Researcher: The target is polyhydroxyalkanoic acid synthase from Gammaproteobacteria, possibly just one domain of it: MAKISLTRAHQLGGAEVHRRVDALAQKLVTRFGGHYQWHDAAVRYQRAGGVDAVIECGAENIRIDVTLGPLAGFLRDTIERELNAALDSHLGG

The starting binder is a nanobody: QVQLVESGGGVVQTGDSLMLSCTVSGHTSNILSMGWFRQTPRKQREFVAAINVRSGKMIYGNSVKGRFTVSRDNAKNMVYLRMNSLKPEDTAVYFCAVLVLEDEDPEGIDYDIYWGQGTQVTVSS

Backbone model:
């Protein structure tokens, strides 16, 4: 299984981080389908095709961990590039 | 929509070889990868092998490396699984699967997996 781990530093307050990560999660659903739910300070995004992501909102950073099923693993580089672009757009650009 | 039909399953003896075929039909122009999974009575569906349509790169589950080979017909609508040195542990229902890009619009990229109905492989001791 292919995996992607990304981290971005931020200097946002907790409420602002939550809003921006929620906006990112909503954008992922709009662009790529799937569903997400909040669990404490983390979002779990899941989508058909074997994509599962966890977005953790830390005090000073955001961590995204993505696991790709075997068929989707061939798309790892494409998905990582799209995630980097989305992070840049939603966390301070 | 795509439809997948597996064939080639059956009952064989330990050490035998068998080849499974999967015919993929319907709207096949956006298939990104193709592969095989299997399910035994006590476990979740296990990954067996996959091939990237564009690059031809192949990946295999650890339990089948060196024994199984995935391949694709040059006419591009068939995927095969050649199974050598079969063991009783390979007994399972084998499913063909394809990953499809449903929407190529940059605003709405959507990926789906389509599954066949499965073909039984039974390896006797």
């Amino acid at each position: 299984m292919a995996k992607i781990s990304l981290t971005r530093a931020h200097q946002l307050g907790g409420a602002e981080v939550h809003r921006r990560v929620d906006a990112l999660a909503q954008k992922l659903v709009t662009r790529f389908g799937g569903h997400y739910q909040w669990h404490d300070a983390a979002v779990r995004y899941q989508r058909a095709g074997g994509v599962d992501a966890v977005i953790e909102c830390g005090a000073e950073n955001i961590r995204i961990d993505v696991t790709l099923g075997p068929l989707a693993g061939f798309l790892r580089d494409t998905i990582e590039r799209e995630l980097n672009a989305a992070l840049d757009s939603h966390l301070g650009g | 929509q795509v439809q997948l039909v597996e064939s080639g399953g059956g009952v064989v003896q330990t050490g035998d070889s068998l080849m499974l075929s999967c015919t993929v039909s319907g709207h096949t122009s956006n298939i990104l990868s193709m592969g095989w999974f299997r399910q035994t009575p006590r476990k979740q569906r296990e990954f067996v092998a996959a091939i990237n349509v564009r690059s031809g790169k192949m990946i295999y589950g650890n339990s089948v490396k060196g024994r199984f080979t995935v391949s694709r017909d040059n006419a591009k609508n068939m995927v095969y699984l050649r199974m050598n040195s079969l063991k009783p542990e390979d007994t399972a229902v084998y499913f063909c699967a394809v990953l499809v890009l449903e929407d190529e619009d940059p605003e709405g990229i959507d990926y789906d997996i389509y599954w066949g109905q499965g073909t039984q492989v039974t390896v006797s001791s």

Where do they meet?

Modeller: Every structure and effect here is predicted, and none is measured. Numbering runs sequentially along each chain, with no antibody scheme. The site centres on a hydrophobic stretch of the target: Pro70, Leu71, Ala72, Phe74 and Leu75. Nearby lie target Arg47, Gly49 and Val51, and a helical surface bearing Arg31, Phe32, Thr78 and Glu82.

The binder's CDR1 and CDR2 loops gather around target Phe74, while its framework residues Phe37 and Phe47 meet target Leu71 and Pro70. Its CDR3 covers target Leu71, Ala72 and Leu75 and reaches both arginines.

Researcher: Should I expect K57I+V98W+L99F+D110Y to boost binding?

Modeller: No, a decline is predicted, so the starting design stays. There, binder Lys57 rests on target Phe74, and binder Leu99 on target Leu71 and Ala72. The variant has no reliable pose. Adjacent aromatic side chains might crowd the interface, but no single change can be blamed.

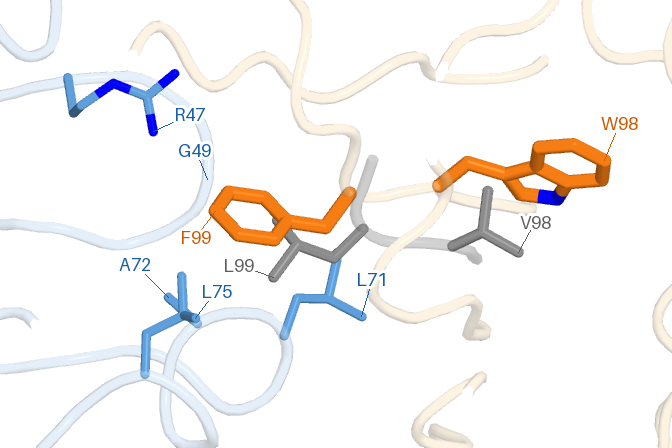
L99F and V98W beside target Leu71, Ala72 and Leu75, with old side chains gray, new ones orange and target residues blue. The close-ups each come from a single predicted structure, whose polar contacts are dashed; the description keeps to bonds found in a majority of the models.

Researcher: Could L32F+I109A cost the binder some of its grip?

Modeller: No, the predicted grip tightens, making this the best design so far. Binder Phe32 reaches target Phe74 as well as Leu75, which the leucine already touched. The backbone hydrogen bond from binder position 109 switches from target Arg31 to Arg47. Binder Leu99 also gains target Leu75, and binder Tyr111 gains target Ala48. Either change could be responsible.

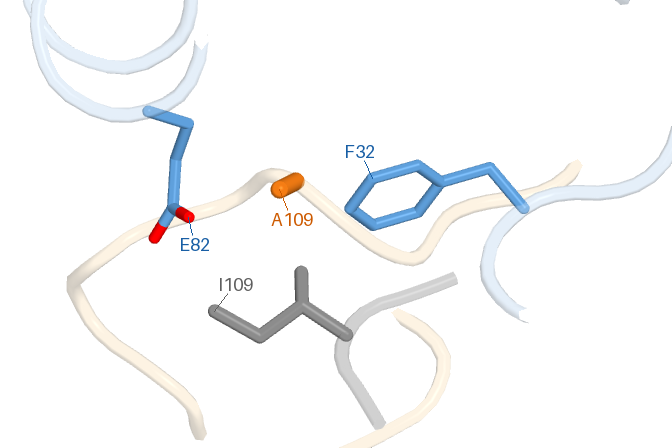
I109A near target Phe32 and Glu82, with the old binder laid onto the new pose.

Researcher: How does N52L+I59L+A97L+L99I alter the interaction?

Modeller: The predicted interaction is greatly diminished. Beforehand, binder Asn52 and Ile59 touch target Phe74, and binder Leu99 meets target Leu71, Ala72 and Leu75. The variant cannot be placed with confidence. All the replacements are hydrophobic, which suggests that shape matters as well as greasiness.

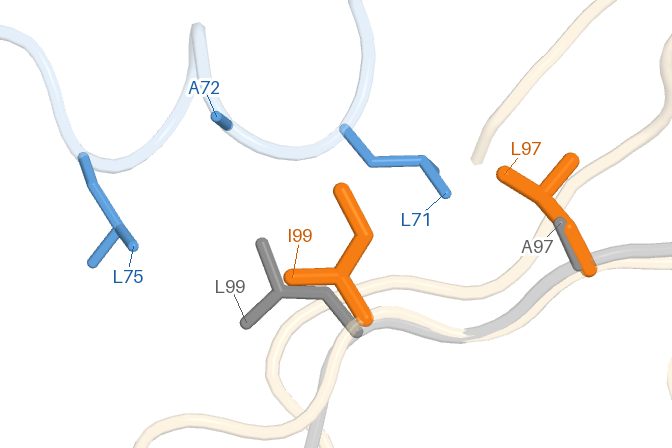
L99I and A97L near target Leu71, Ala72 and Leu75, with the variant laid onto the earlier pose.

Researcher: Is E107T a gain, a loss or neutral for binding?

Modeller: A predicted gain, and it carries forward. Binder Glu107 makes a backbone hydrogen bond to target Thr78, whereas the threonine lies against target Glu82. Removing a negative charge near that glutamate plausibly relieves repulsion.

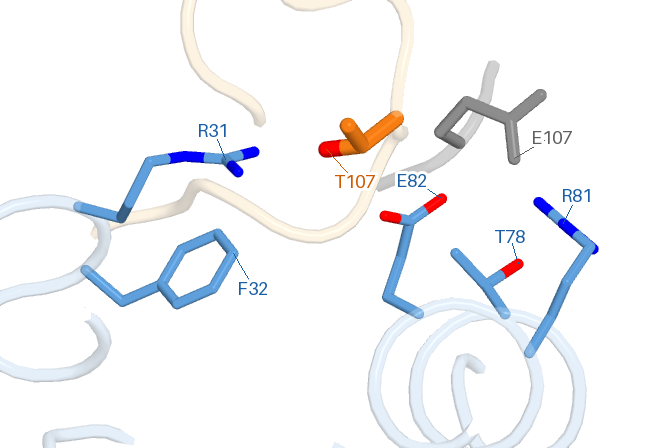
E107T with target Arg31, Thr78 and Glu82.

Researcher: Is L99R+D110Y likely to boost binding?

Modeller: No, expect a steep decline. Binder Leu99 sits among target Leu71, Ala72 and Leu75, and binder Asp110 against target Phe32. No dependable pose emerges afterwards. Burying arginine's charge among those leucines is probably costly, though the tyrosine may contribute.

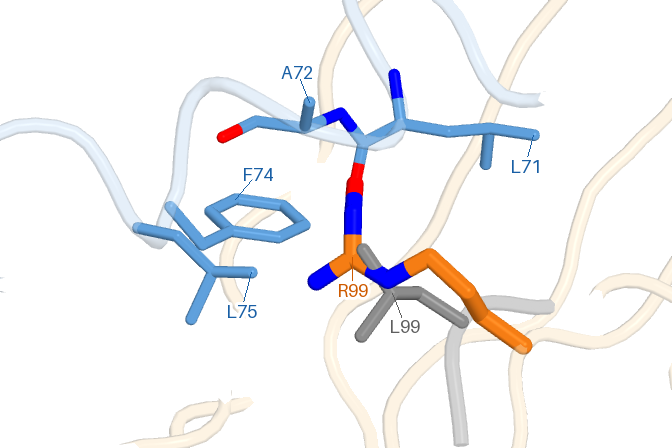
L99R with target Leu71, Ala72, Phe74 and Leu75.

Researcher: Could S33V+D103E+D110N loosen the grip?

Modeller: No, the modelled grip tightens, and all three changes are kept. Binder Val33 gives up serine's hydrogen bond to the target Leu71 backbone but stays on target Phe74, a suitable nonpolar partner. Binder Asn110 still touches target Phe32, and binder position 103 has no steady contact either way. Binder Tyr111 moves its hydrogen bond from the backbone of target Ala48 to Gly49 and picks up target Ala72, which binder Leu99 releases. The credit cannot be divided.

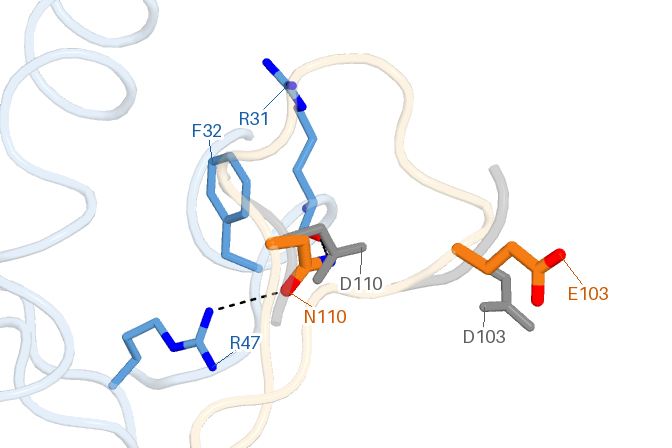
D110N and D103E with target Arg31, Phe32 and Arg47.

Researcher: What does L99N+Y111W do to the interaction?

Modeller: It is predicted to weaken sharply. Binder Leu99 and Tyr111 both lean on target Leu75, and the tyrosine also spans target Arg47, Gly49 and Ala72. The new pose is uncertain. Asparagine may be too polar for this patch, tryptophan too bulky, or both.

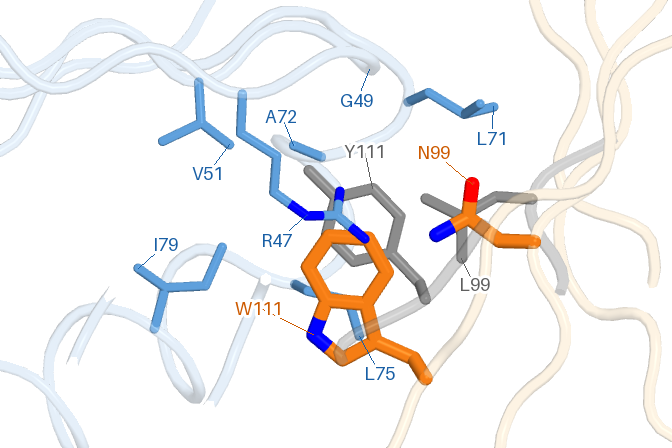
Y111W and L99N with target Arg47, Gly49, Leu71 and Leu75.

Researcher: How would you label F32N: gain, loss or neutral?

Modeller: About neutral in the prediction, so the binder keeps Phe32. Its ring touches target Phe74 and Leu75, while asparagine only grazes the latter. Those contacts apparently add little in this design.

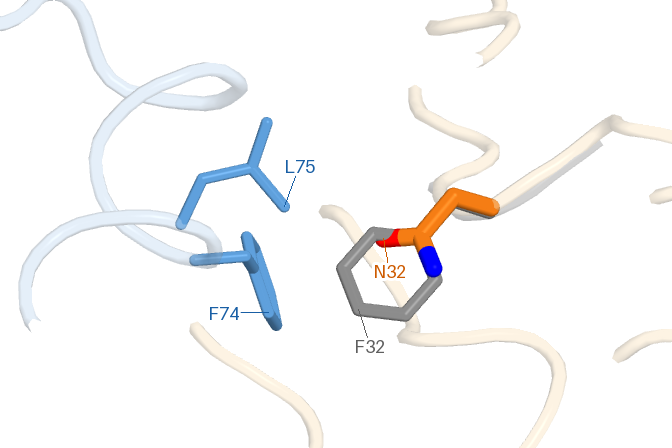
F32N beside target Phe74 and Leu75.

Researcher: Should I expect a boost from N52R+S55D+E102L+Y111F?

Modeller: Yes, a boost is predicted, and this becomes the best design so far. Without tyrosine's hydroxyl, binder Phe111 loses the hydrogen bond to target Gly49, but it keeps its other contacts and adds target Val51. A plain ring may suit these nonpolar neighbours better. Binder Arg52 rests on target Phe74 like the asparagine before it, and binder positions 55 and 102 make no steady contact. Y111F is a tempting explanation, but it is not isolated.

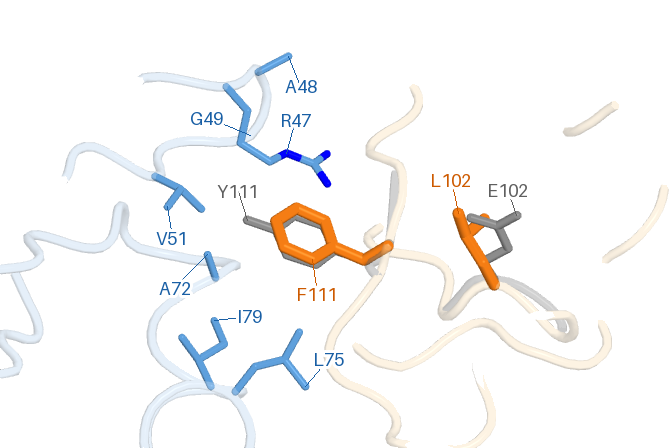
Y111F and E102L with target Arg47, Gly49, Val51 and Leu75.

Researcher: Might A50L+G108P+A109Y+F111S cost some grip?

Modeller: Yes, the predicted grip loosens greatly. Serine removes the ring that stretches from target Arg47 to Leu75. Larger residues also replace binder Ala50, against target Phe74, and binder Ala109, against target Phe32 and Glu82, while proline restricts the loop. Without a trustworthy pose, lost packing and crowding are only possible causes.

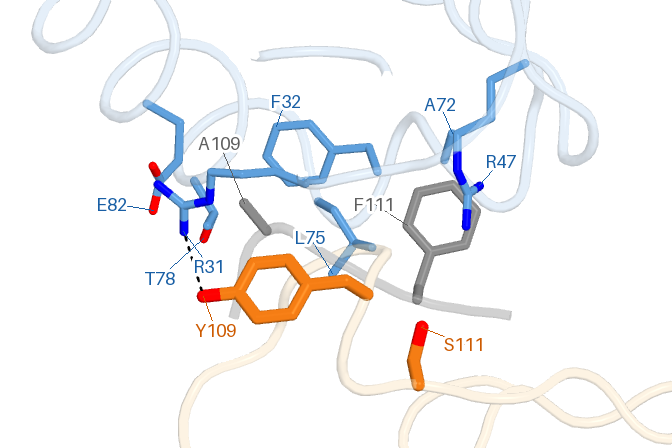
F111S and A109Y with target Phe32, Arg47, Leu75 and Glu82.

Researcher: Tell me how R52Y+L99N alters the interaction.

Modeller: The computed interaction is much diminished. Binder Arg52 starts on target Phe74, and binder Leu99 on target Leu71 and Leu75, but the variant finds no convincing placement. Asparagine again seems a poor partner for those leucines, although it is not the only change.

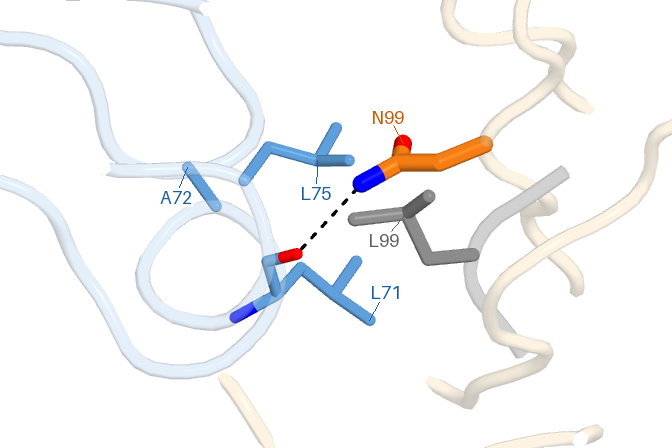
L99N with target Leu71, Ala72 and Leu75.

Researcher: Gain, loss or neutral for R52Y+D105G+G108L?

Modeller: A large predicted loss. Binder Tyr52 stays on target Phe74, but the salt bridge from binder Asp105 to target Arg31 disappears. Binder Leu108 reaches target Phe32 and Glu82, while binder Asn110 loses its hydrogen bonds to target Arg31 and Arg47. The new packing seems not to repay the disturbed polar network.

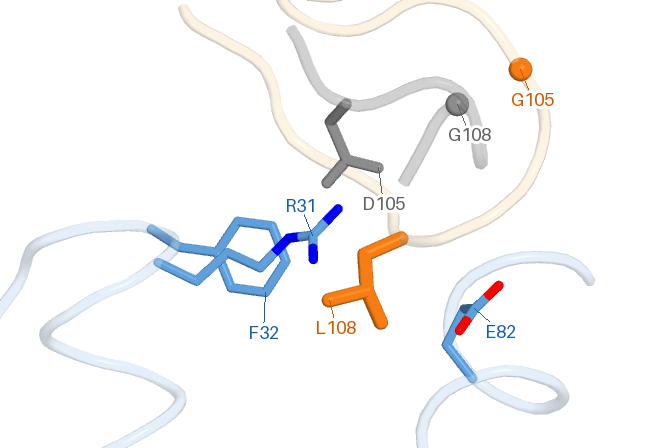
G108L and D105G near target Arg31, Phe32 and Glu82, with the old binder laid onto the new pose.

Researcher: Would I59Y boost binding?

Modeller: No, expect a decline. Binder Ile59 bridges target Pro70 and Phe74. Tyrosine keeps only the latter, and binder Lys57 loses its own contact with that ring. The compact, branched side chain probably fits this corner better.

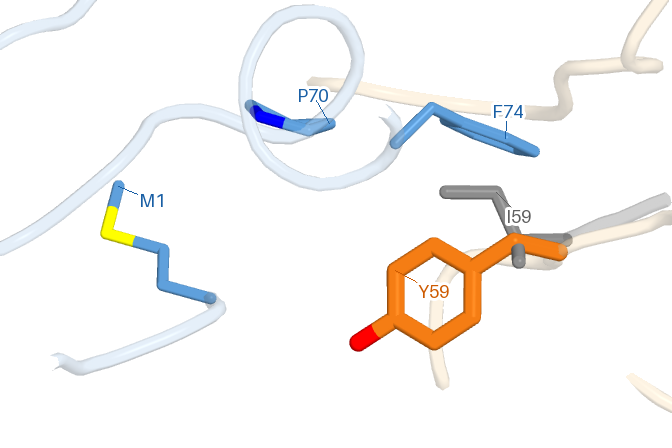
I59Y beside target Pro70 and Phe74.

Researcher: Could K57R+N110L+F111W+I113T weaken the binder's hold?

Modeller: Yes, the modelled hold is far looser. Binder Arg57 stays on target Phe74, but binder Leu110 lacks asparagine's hydrogen bonds to target Arg31 and Arg47. Binder Trp111 loses target Gly49, and binder Thr113 only brushes target Gly49 and Leu71, where isoleucine packs. These losses may add up.

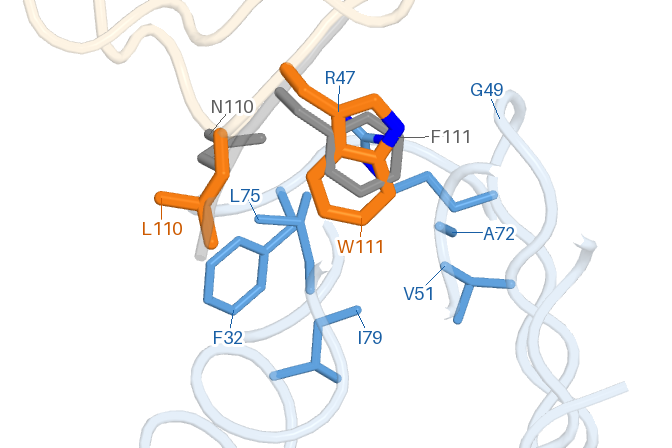
F111W and N110L with target Phe32, Arg47, Gly49 and Val51.

Researcher: How does the interaction respond to T107N+F111H?

Modeller: It is greatly diminished in the prediction. Binder Asn107 lacks the hydrogen bond that threonine now makes to target Arg31, and scarcely reaches target Glu82. Binder His111 adds a hydrogen bond to target Arg47 but keeps its packing only on target Leu75. A smaller, polar ring may cover this surface poorly.

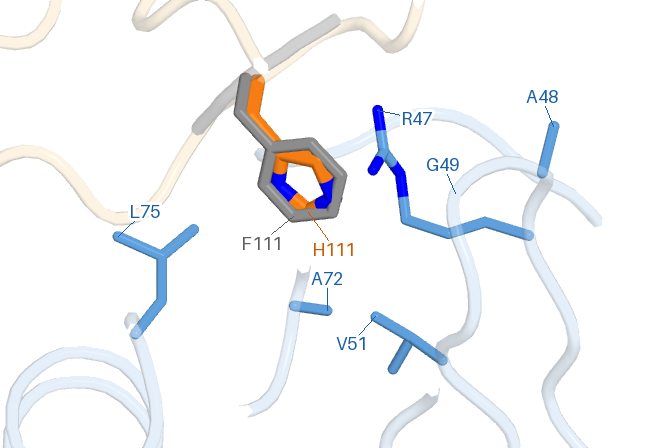
F111H with target Arg47, Val51, Ala72 and Leu75.

Researcher: Which label fits F32V: gain, loss or neutral?

Modeller: Roughly neutral, as computed, so the best design so far stands. Valine leaves target Phe74 and only skims Leu75. As with asparagine, the binder seems to manage without a ring here.

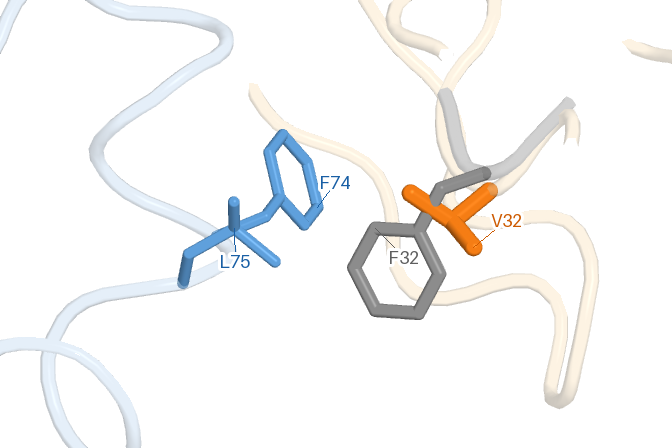
F32V beside target Phe74 and Leu75.

Researcher: Should I expect G108S+F111H+D112E to improve binding?

Modeller: No, a decline is predicted. Binder His111 hydrogen bonds to target Arg47 and Gly49 but again sheds most of phenylalanine's packing. Target Arg31 trades binder Asp105 and Thr107 for binder Glu103 and Ser108, while binder position 112 remains peripheral. The new polar contacts apparently do not make up for what is lost.

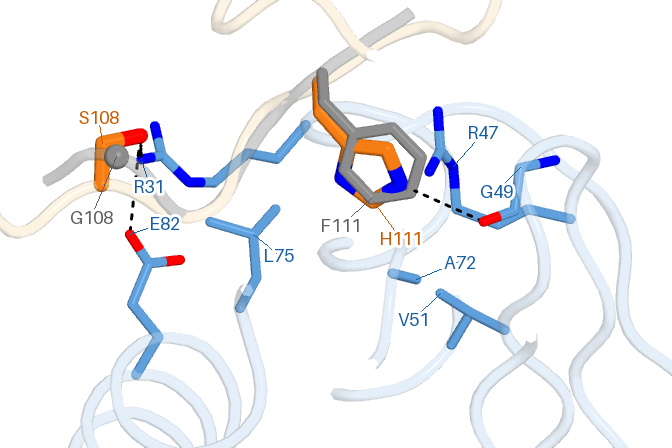
F111H and G108S with target Arg31, Arg47, Gly49 and Leu75.

Researcher: Could G108L+I113T cost the binder any grip?

Modeller: Yes, the predicted grip loosens. Binder Leu108 meets target Glu82, but binder Thr107 and Ala109 come off it, and the salt bridge to target Arg31 breaks. Binder Thr113 keeps target Gly49 but loses Leu71. Either a rearranged loop or reduced hydrophobic cover could explain it.

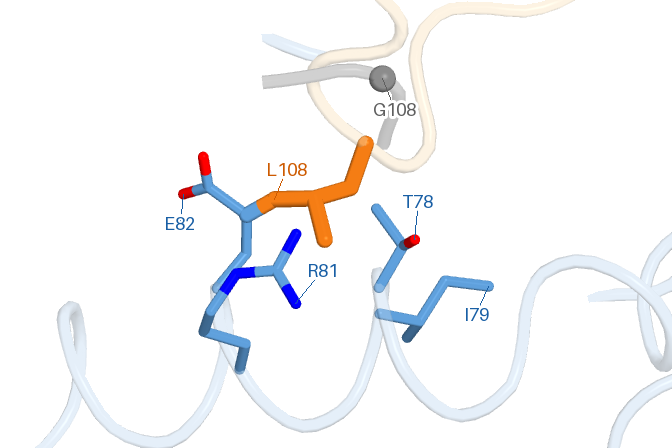
G108L with target Thr78, Ile79 and Glu82.

Researcher: How does F32I+V33I+G108S+F111M affect the interaction?

Modeller: The modelled interaction is much weaker. Binder Phe32 and Val33 start on target Phe74, and binder Phe111 lies between target Arg47 and Leu75. Flexible methionine may replace that ring poorly, but with no reliable pose the contacts cannot settle the cause.

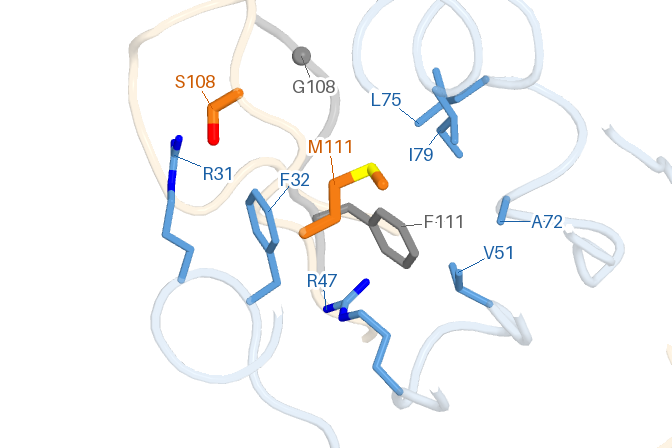
F111M and G108S with target Arg31, Arg47, Val51 and Leu75.

Researcher: Which design is best overall?

Modeller: The one carrying L32F+S33V+N52R+S55D+E102L+D103E+E107T+I109A+D110N+Y111F. It is predicted to be far better than the start, with a confidently modelled interface: QVQLVESGGGVVQTGDSLMLSCTVSGHTSNIFVMGWFRQTPRKQREFVAAIRVRDGKMIYGNSVKGRFTVSRDNAKNMVYLRMNSLKPEDTAVYFCAVLVLLEEDPTGANFDIYWGQGTQVTVSS

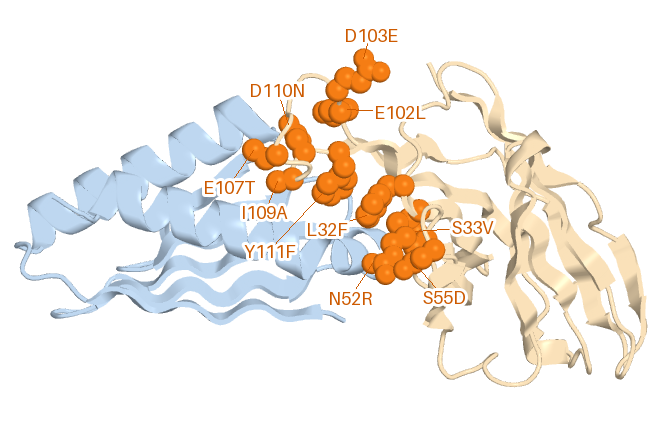
The whole final complex, with the target pale blue, the binder pale orange and side chains that differ from the start as orange spheres.

Researcher: What does this target want from a binder?

Modeller: The predictions favor a closely fitted hydrophobic core. That means leucine at binder position 99 against target Leu71 and Leu75, phenylalanine at 111 reaching target Val51, isoleucine at 59 across target Pro70 and Phe74, and isoleucine at 113 over target Gly49 and Leu71. Binder position 32 is more tolerant.

Beside that core, they favor a polar CDR3 edge: binder Asp105 paired with target Arg31, binder Asn110 bonding to target Arg31 and Arg47, uncharged binder Thr107 beside target Glu82, and small residues at binder positions 108 and 109.

They disfavor glutamate at binder position 107 and tyrosine at 59, both shown by single changes. With less certainty, because the changes come in groups, they argue against replacing binder Leu99, enlarging Gly108, or exchanging Phe111 for something smaller, more polar, more flexible or bulkier.